# An antibody Fv against the mosquito lectin mosGCTL-7

The starting design is an antibody Fv that sets its heavy-chain loops against mosGCTL-7, a C-type lectin from Aedes aegypti.

Target: KKFFIPNLKANWHKAHEFCISLDMNMVSVESPKDHDELVQFVRKTDKFSNATRFWLGASDLAEEGVYTWVSSSRLMTFTNWAENEPSSTEAENCVEMIHNTYVNRIWTWNDIDCRGFKAYIVCEERQSIAQFR

Starting design: VH: QVQLQQSGPRLVRPSQTLSLTCAISGDSIDSDEAYWSWIRQSPSRGLEWLGRTDGYSPGGNDYAVSVKSRITVNPDTSRNQFTLQLNSVTPEDTALYYCAREQKGIKTSGTFIAYWGQGTLVTVSS VL: QSALTQPASVSGSPGQSITISCTGTSSDVGYSNAVSWYQQHPDKAPKVLLYEVSKRPSGVSSRFSGSKSGNTASLTISGLQAEDQADYHCSSQASNGQQVFGGGTKLTVL

Predicted complex (target, then binder):
């Protein structure tokens, strides 16, 4: 699976729009294999540091507490939430992955405000497009 | 681990400029997840945040209103350090000065002081 | 005057729980969860105990906990120990971006 991380940060909505504009999807992490591939990719980029945060393509914007992957509309089943996450507030609907040794978050997930925060954009290559019926 | 090492004179005469340096090890001053700040402490005012730099952006500094007209915080990316300059000091500027690393929060756009330097007691007197 | 109000002193016996309050305004403590607590032993620099109201950085004991209601944040120390004797400072990032501190609280362990 191929990934792309542009040299800019954006809020979650703009990150989604950016990936779509390239005919790609915001990254989905639906298995330990997806997690490991993404982590290995990020470690090789100049965006990796002891304080790296980037968007995942998931939110509970449609229904509080029910997370779905925006590219497929599948329910989130595999998770890697940090301790005490998600925070379960209506203001924090979008999902990011954090590597930040200063706060002991090591490739774990956080729910956060979709508009007010900026993080790196991670786009993934589309696998196939199912025919809409 | 991140360490902050302070240096600079401990005695400054009134009306002169107080100048302190903070050298950073274990992190880069231009990290976009941190700010670099100066904080002072005195018996009469307690802890007082003076200002910060983001370490890389033009206009990336913020200063406390109480000292805004007299303070400059200068990042030096080539030496991985930052300085405090406080002009026109008076005896009221006598305090224990700390440099610090402000870490951006997880859930907020605010910060907390993750690391503190060892402190430098600066006395302003004739 | 400090921007945030803390009691000047509190005391407790080993094994007890104590709580230190930090009261600000809707422009600081009440504005956001950017509220933190610092422990300072004599002749030492402060050390962060909690950030974002209740979060502990790596290495901070679970005996330290935090909460916030309205314009008041609280630090609770459970299972009080002799080494907890120190000054405790609260801080908030205000709506104007300024960091503001409380006046500090001296904790005595009896």
């Amino acid at each position: 699976k191929k990934f792309f991380i542009p040299n800019l940060k954006a809020n979650w909505h703009k990150a989604h729009e950016f990936c779509i504009s390239l005919d790609m999807n915001m990254v989905s992490v639906e298995s330990p294999k997806d997690h490991d591939e993404l982590v290995q990719f990020v470690r090789k980029t100049d965006k990796f540091s002891n304080a790296t945060r980037f968007w995942l393509g998931a939110s509970d914007l449609a229904e509080e507490g029910v997370y779905t992957w925006v590219s497929s509309s599948r329910l989130m089943t595999f998770t890697n939430w940090a301790e005490n996450e998600p925070s379960s507030t209506e203001a924090e609907n979008c999902v990011e992955m954090i590597h930040n040794t200063y706060v002991n978050r090591i490739w774990t997930w956080n729910d956060i405000d979709c508009r007010g925060f900026k993080a790196y954009i991670v786009c993934e290559e589309r696998q196939s497009i199912a025919q809409f019926r | 681990q991140v360490q902050l090492q302070q240096s600079g004179p401990r005695l400054v005469r009134p009306s002169q400029t107080l100048s302190l340096t903070c050298a950073i090890s274990g992190d880069s001053i231009d990290s976009d997840e941190a700010y670099w700040s100066w904080i002072r402490q005195s018996p009469s005012r307690g802890l007082e945040w003076l200002g910060r730099t983001d370490g890389y952006s033009p206009g990336g500094n913020d200063y406390a209103v109480s000292v805004k007209s007299r303070i400059t915080v200068n990042p030096d990316t080539s030496r991985n350090q930052f300085t405090l300059q406080l002009n026109s000091v008076t005896p009221e500027d006598t305090a224990l000065y700390y440099c610090a690393r402000e870490q951006k929060g997880i859930k907020t756009s605010g910060t907390f002081i993750a690391y503190w330097g060892q402190g430098t007691l600066v006395t302003v007197s004739s | 005057q400090s921007a945030l109000t803390q009691p000047a002193s509190v005391s407790g016996s080993p094994g007890q729980s104590i709580t230190i309050s930090c009261t600000g305004t809707s422009s600081d403590v009440g504005y956001s969860n950017a509220v933190s607590w610092y422990q300072q032993h004599p002749d030492k620099a402060p050390k962060v105990l909690l950030y974002e109201v209740s979060k502990r950085p790596s290495g901070v004991s679970s005996r330290f906990s935090g909460s916030k209601s309205g314009n008041t944040a609280s630090l609770t120390i459970s299972g009080l120990q002799a080494e907890d004797q120190a000054d405790y400072h609260c801080s908030s990032q205000a709506s104007n971006g300024q960091q503001v501190f409380g006046g500090g609280t001296k904790l005595t362990v009896l």

Binder residues carry H: (heavy chain) or L: (light chain), and target residues have no prefix. Numbering is sequential along each chain. The structures are computer models, and every effect on binding is predicted from them rather than measured.

In CDR-H3, H:I106 lies against I98 and V103, while H:K107 meets the acidic cluster of E85, E92 and D111. In CDR-H1, H:D32 and H:E33 pair with K9. A target helix presents Y102 to H:V2, H:R101, H:Q103 and H:Y115, and V103 to H:F112 and L:Y51. Each round is compared with the parent sequence, the best design up to that point.

## Round 1: H:I106W

H:I106 rests on I98 and V103, with its backbone hydrogen-bonded to R53 and N110. With tryptophan here, predicted affinity falls sharply. No reliable pose emerges, but the indole is probably too bulky for the site.

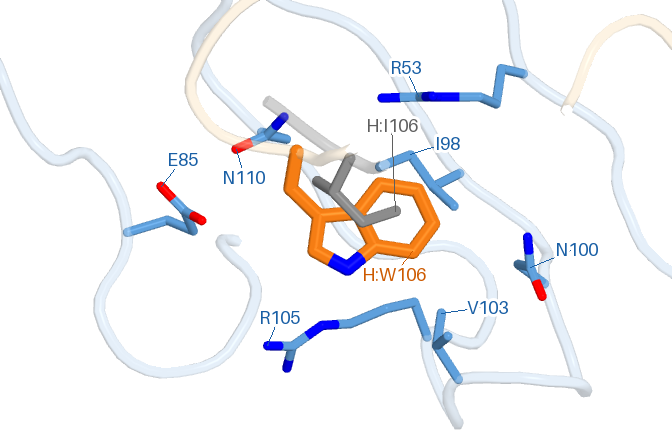
H:I106W is shown near R53, I98, V103 and N110, with the old side chain gray, the new one orange and target residues blue. These views use one predicted model apiece and draw its polar contacts as dashes; the description keeps to bonds found in a majority of the models.

## Round 2: H:D27S

H:D27, in CDR-H1, only grazes Y102. Serine is computed to be unfavorable. The variant cannot be placed with confidence, and so light a contact does not explain the loss.

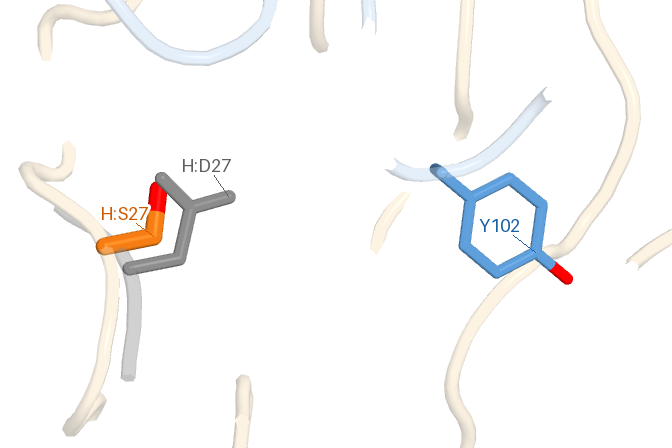
H:D27S is shown beside Y102.

## Round 3: H:I106N

Asparagine replaces the isoleucine lying against I98 and V103. The variant comes out far behind in the prediction and has no dependable pose. Since the side chains are similar in size, the likely problem is a polar amide facing nonpolar neighbors.

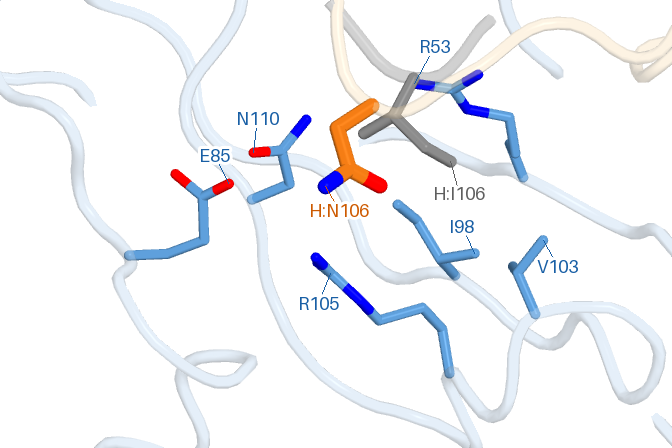
H:I106N appears with R53, I98, V103 and N110.

## Round 4: H:K107L/H:T108V

H:K107 forms salt bridges with E85, E92 and D111 and a hydrogen bond with N110, while H:T108 brushes F117. The pair is predicted to weaken binding greatly. The pose is uncertain; removing the charge from the acidic cluster is a plausible cause, although the substitutions are not separated.

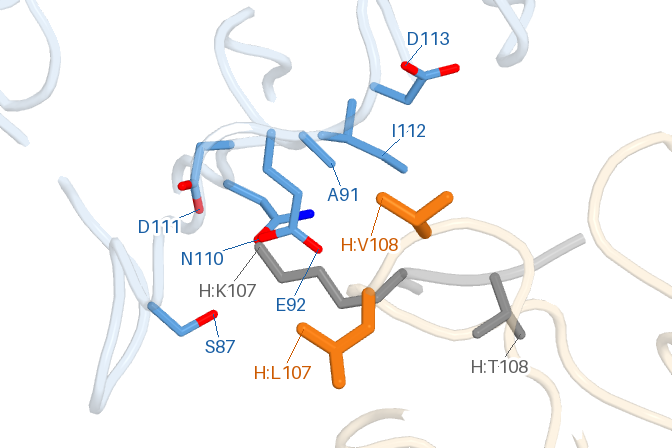
H:K107L/H:T108V is drawn with E92, N110 and D111.

## Round 5: H:S31R

H:S31, in CDR-H1, has no lasting contact with the target. Predicted affinity rises with arginine, and the variant becomes the parent sequence. The longer side chain reaches S49, which may outweigh the loss of packing between H:K107 and N110.

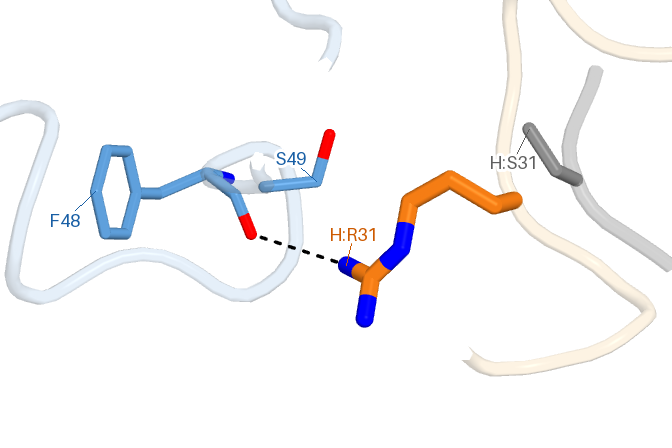
H:S31R is shown near F48 and S49.

## Round 6: H:R31K/H:K107N

H:R31 leans on S49, and H:K107 engages the acidic cluster, S87 and N110. Predicted affinity decreases when both are replaced. No trustworthy pose is available. Asparagine cannot form salt bridges, which fits a need for charge at H:107, but H:R31K may contribute.

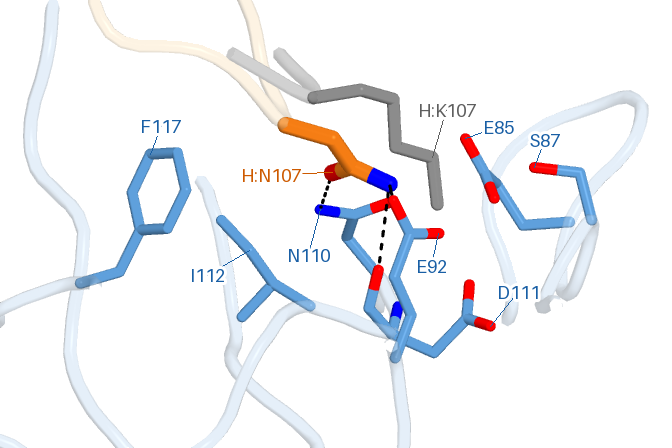
H:K107N appears among E85, S87, E92, N110 and D111.

## Round 7: H:A34S/L:R56Y

Neither H:A34 in CDR-H1 nor L:R56 in CDR-L2 touches the target consistently. The pair comes out ahead in the prediction, and both substitutions are carried forward. H:S34 still has no steady partner and L:Y56 only skims V103, so the contacts leave the gain unexplained.

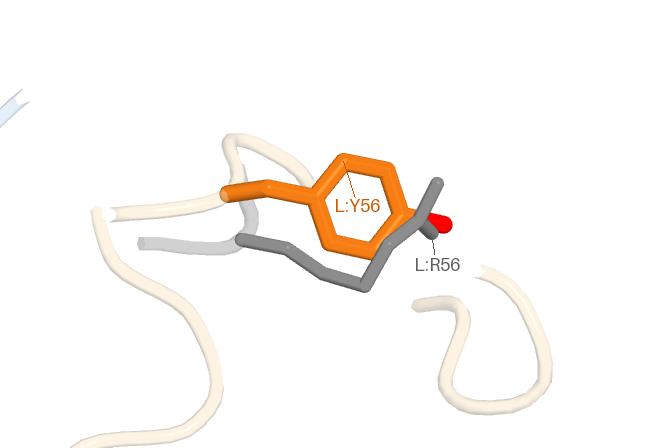
L:R56Y is shown with no target residue close enough to draw.

## Round 8: H:D27H

In the current parent sequence, H:D27 hydrogen-bonds to Y102. Histidine is predicted to weaken binding. It keeps that bond and rests against the ring, but neighboring contacts shift: H:R31 trades S49 for the backbone of F48, and H:D32 gives up its K9 salt bridge for S49 and A51. Taken with the serine result, this suggests that aspartate helps position CDR-H1.

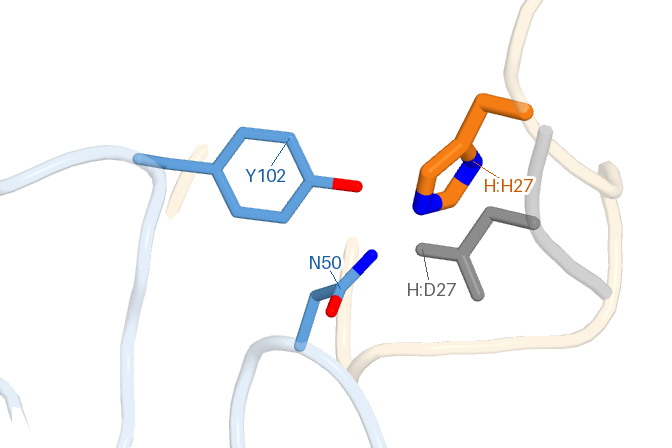
H:D27H is drawn with N50 and Y102.

## Round 9: H:I106V/L:S95R

H:I106 now lies against I98, V103 and R105, while L:S95 in CDR-L3 has no regular partner. Predicted affinity is essentially unchanged, and the parent sequence stays. Valine keeps the same packing and adds a backbone hydrogen bond to N110, and L:R95 finds no stable contact. A smaller branched hydrophobe apparently suffices at H:106.

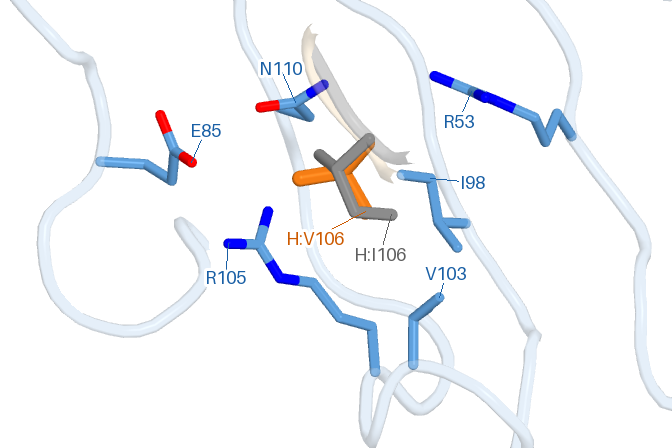
H:I106V is shown with I98, V103, R105 and N110.

## Round 10: H:R101L/H:I106V

H:R101, at the base of CDR-H3, presses against Y102 and hydrogen-bonds to it; H:I106 contacts I98, V103 and R105. Predicted affinity increases greatly, and both substitutions enter the parent sequence.

Leucine lies against Y102 without the hydrogen bond, and valine behaves as in round 9. H:D27 gains a hydrogen bond to N50, and L:Y51 one to the backbone of V103. Because H:I106V made little difference alongside L:S95R, leucine is the likelier source of the gain, though it is not tested alone. A compact nonpolar side chain may suit the aromatic ring better than a long charged one.

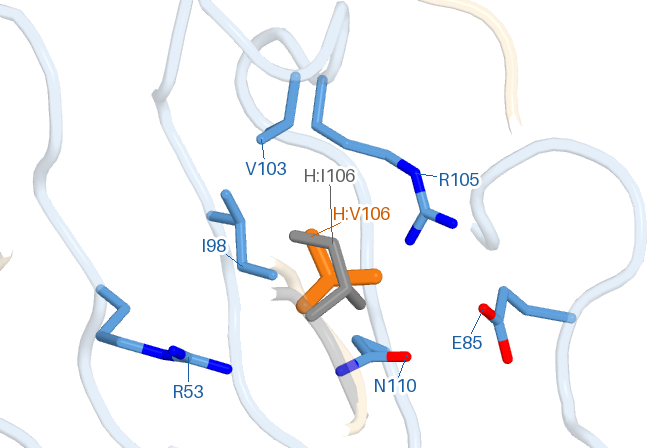
H:I106V appears beside R53, I98, V103 and R105.

## Round 11: H:G105L/L:Y56R

The backbone of H:G105 in CDR-H3 hydrogen-bonds to R53, and L:Y56 lightly touches V103 and N104. The combination is computed to be unfavorable. L:R56 gains a backbone bond to N104, but H:L105 merely grazes R53, and H:V106 loses its V103 packing and N110 bond. Glycine may permit a loop shape that leucine resists, although the light-chain reversion could also matter.

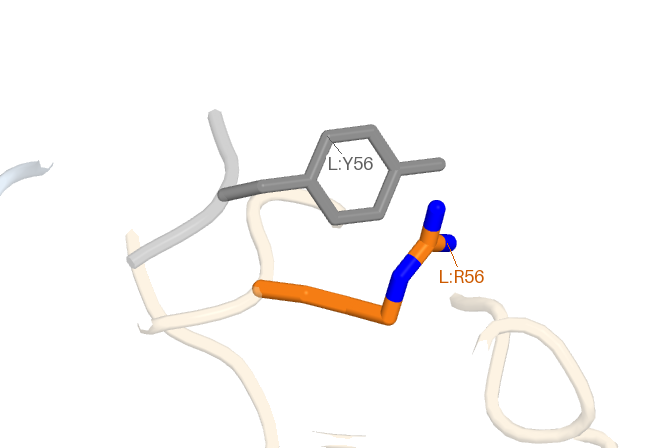
L:Y56R is shown without target residues, none being near enough to draw.

## Round 12: H:V106W/H:K107R

H:V106 sits on I98, V103 and R105, next to H:K107 in the acidic cluster. Predicted affinity falls steeply. Tryptophan contacts I98, R105 and N110 but loses V103 and the backbone hydrogen bonds, and H:G105 loses its bond to R53. Arginine retains E85 and E92 but not D111. The added bulk probably displaces the loop, consistent with round 1.

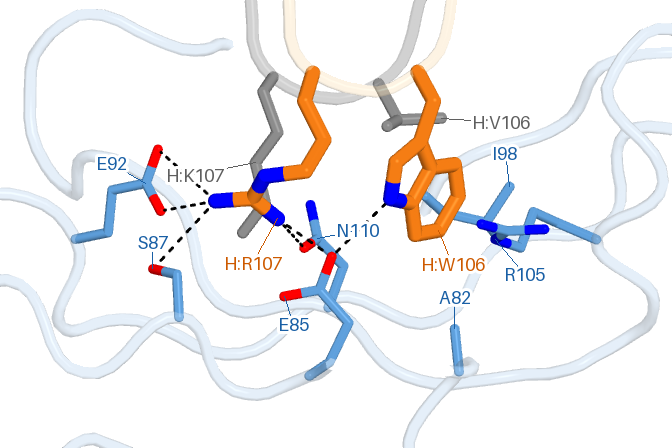
H:V106W/H:K107R is drawn with E85, E92, I98, R105 and N110.

## Round 13: H:R31S/L:Y56R

H:R31, which rests on S49, and L:Y56, at the edge of V103 and N104, return to their starting identities. The variant comes out behind in the prediction. H:S31 only brushes A51, L:R56 only brushes N104, and the bond from H:D27 to N50 disappears. The result agrees with rounds 5 and 7 without showing which reversion costs more.

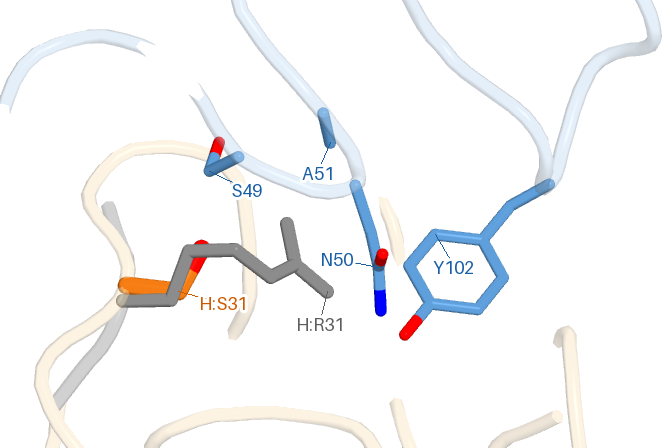
H:R31S is shown near S49, N50 and A51.

## Round 14: H:S109W/L:Y51L

H:S109 in CDR-H3 just reaches F117, while framework residue L:Y51 lies against V103 and hydrogen-bonds to its backbone. Together the substitutions are predicted to weaken binding. Tryptophan gains contact with G116 and F117, and leucine still touches V103 but lacks the hydroxyl for the bond. Hydrogen bonds from H:V106 to N110 and H:D27 to N50 also vanish, and these losses may outweigh the new packing.

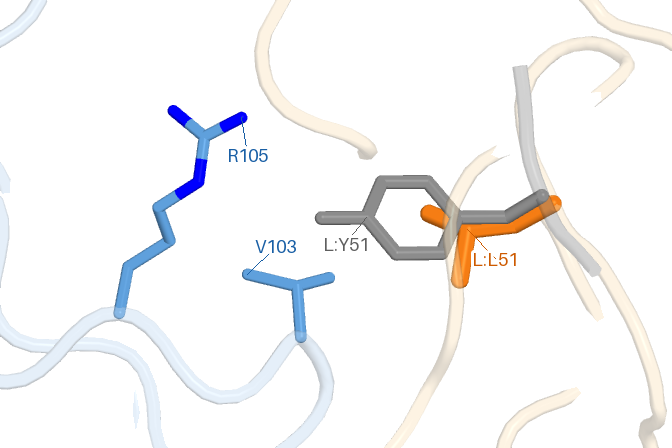
L:Y51L appears with V103 and R105.

## Round 15: H:D32S/L:P57S

H:D32 forms a salt bridge with K9, and L:P57 in CDR-L2 has glancing contact with Y102 and N104. With serine at both positions, predicted affinity decreases. H:S32 skims A51, L:S57 skims N104, and H:D27 lets go of N50. The missing charge pair is a reasonable explanation, though removing proline could also loosen CDR-L2.

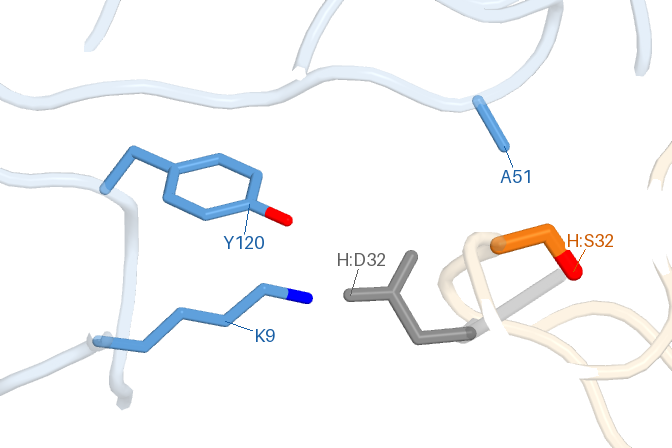
H:D32S is drawn with K9, A51 and Y120.

## Round 16: H:L101V

H:L101 lies against Y102. Valine comes out about level in the prediction, so leucine is retained. The smaller residue also meets the ring, suggesting that nonpolar character matters more here than exact length.

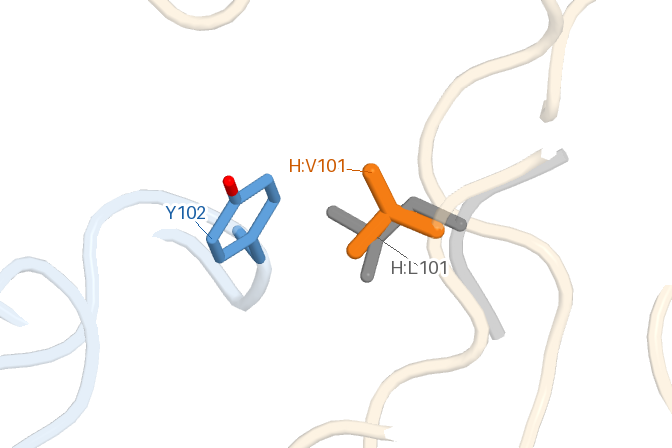
H:L101V is shown beside Y102.

## The resulting design

The best design is the parent sequence from round 10, carrying H:S31R/H:A34S/H:R101L/H:I106V/L:R56Y. It comes out far ahead of the start in the prediction, and its interface is modelled with confidence.

Final design: VH: QVQLQQSGPRLVRPSQTLSLTCAISGDSIDRDESYWSWIRQSPSRGLEWLGRTDGYSPGGNDYAVSVKSRITVNPDTSRNQFTLQLNSVTPEDTALYYCALEQKGVKTSGTFIAYWGQGTLVTVSS VL: QSALTQPASVSGSPGQSITISCTGTSSDVGYSNAVSWYQQHPDKAPKVLLYEVSKYPSGVSSRFSGSKSGNTASLTISGLQAEDQADYHCSSQASNGQQVFGGGTKLTVL

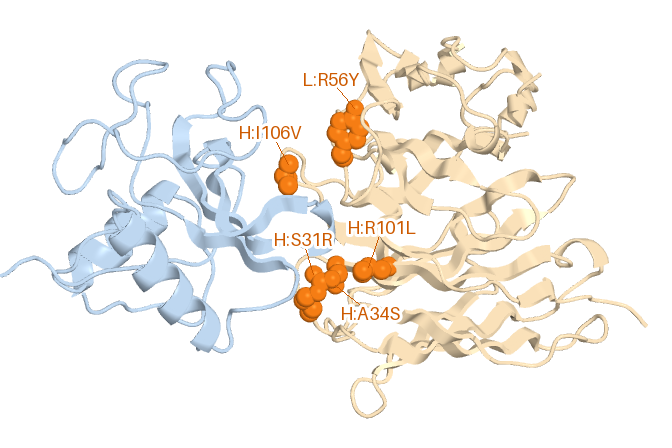
The final complex shows the target in pale blue and the binder in pale orange, with side chains that differ from the start as orange spheres.

## What mosGCTL-7 wants from a binder

The predictions favor a closely fitted CDR-H3. That means glycine at H:105, with its backbone bonded to R53; valine or isoleucine at H:106, against I98, V103 and R105; and lysine at H:107, facing E85, E92 and D111. Around the helix, they favor leucine or valine at H:101 against Y102, and tyrosine at L:51 to meet both the side chain and the backbone of V103. In CDR-H1, they favor aspartate at H:27 for N50 and Y102, arginine at H:31 for S49, and an acidic residue at H:32 for K9.

The clearest thing to avoid is a bulky or polar side chain at H:106, followed by serine or histidine at H:27. Designs that replace H:G105, H:K107, H:D32 or L:Y51 also lose predicted affinity, although that evidence comes only from paired substitutions.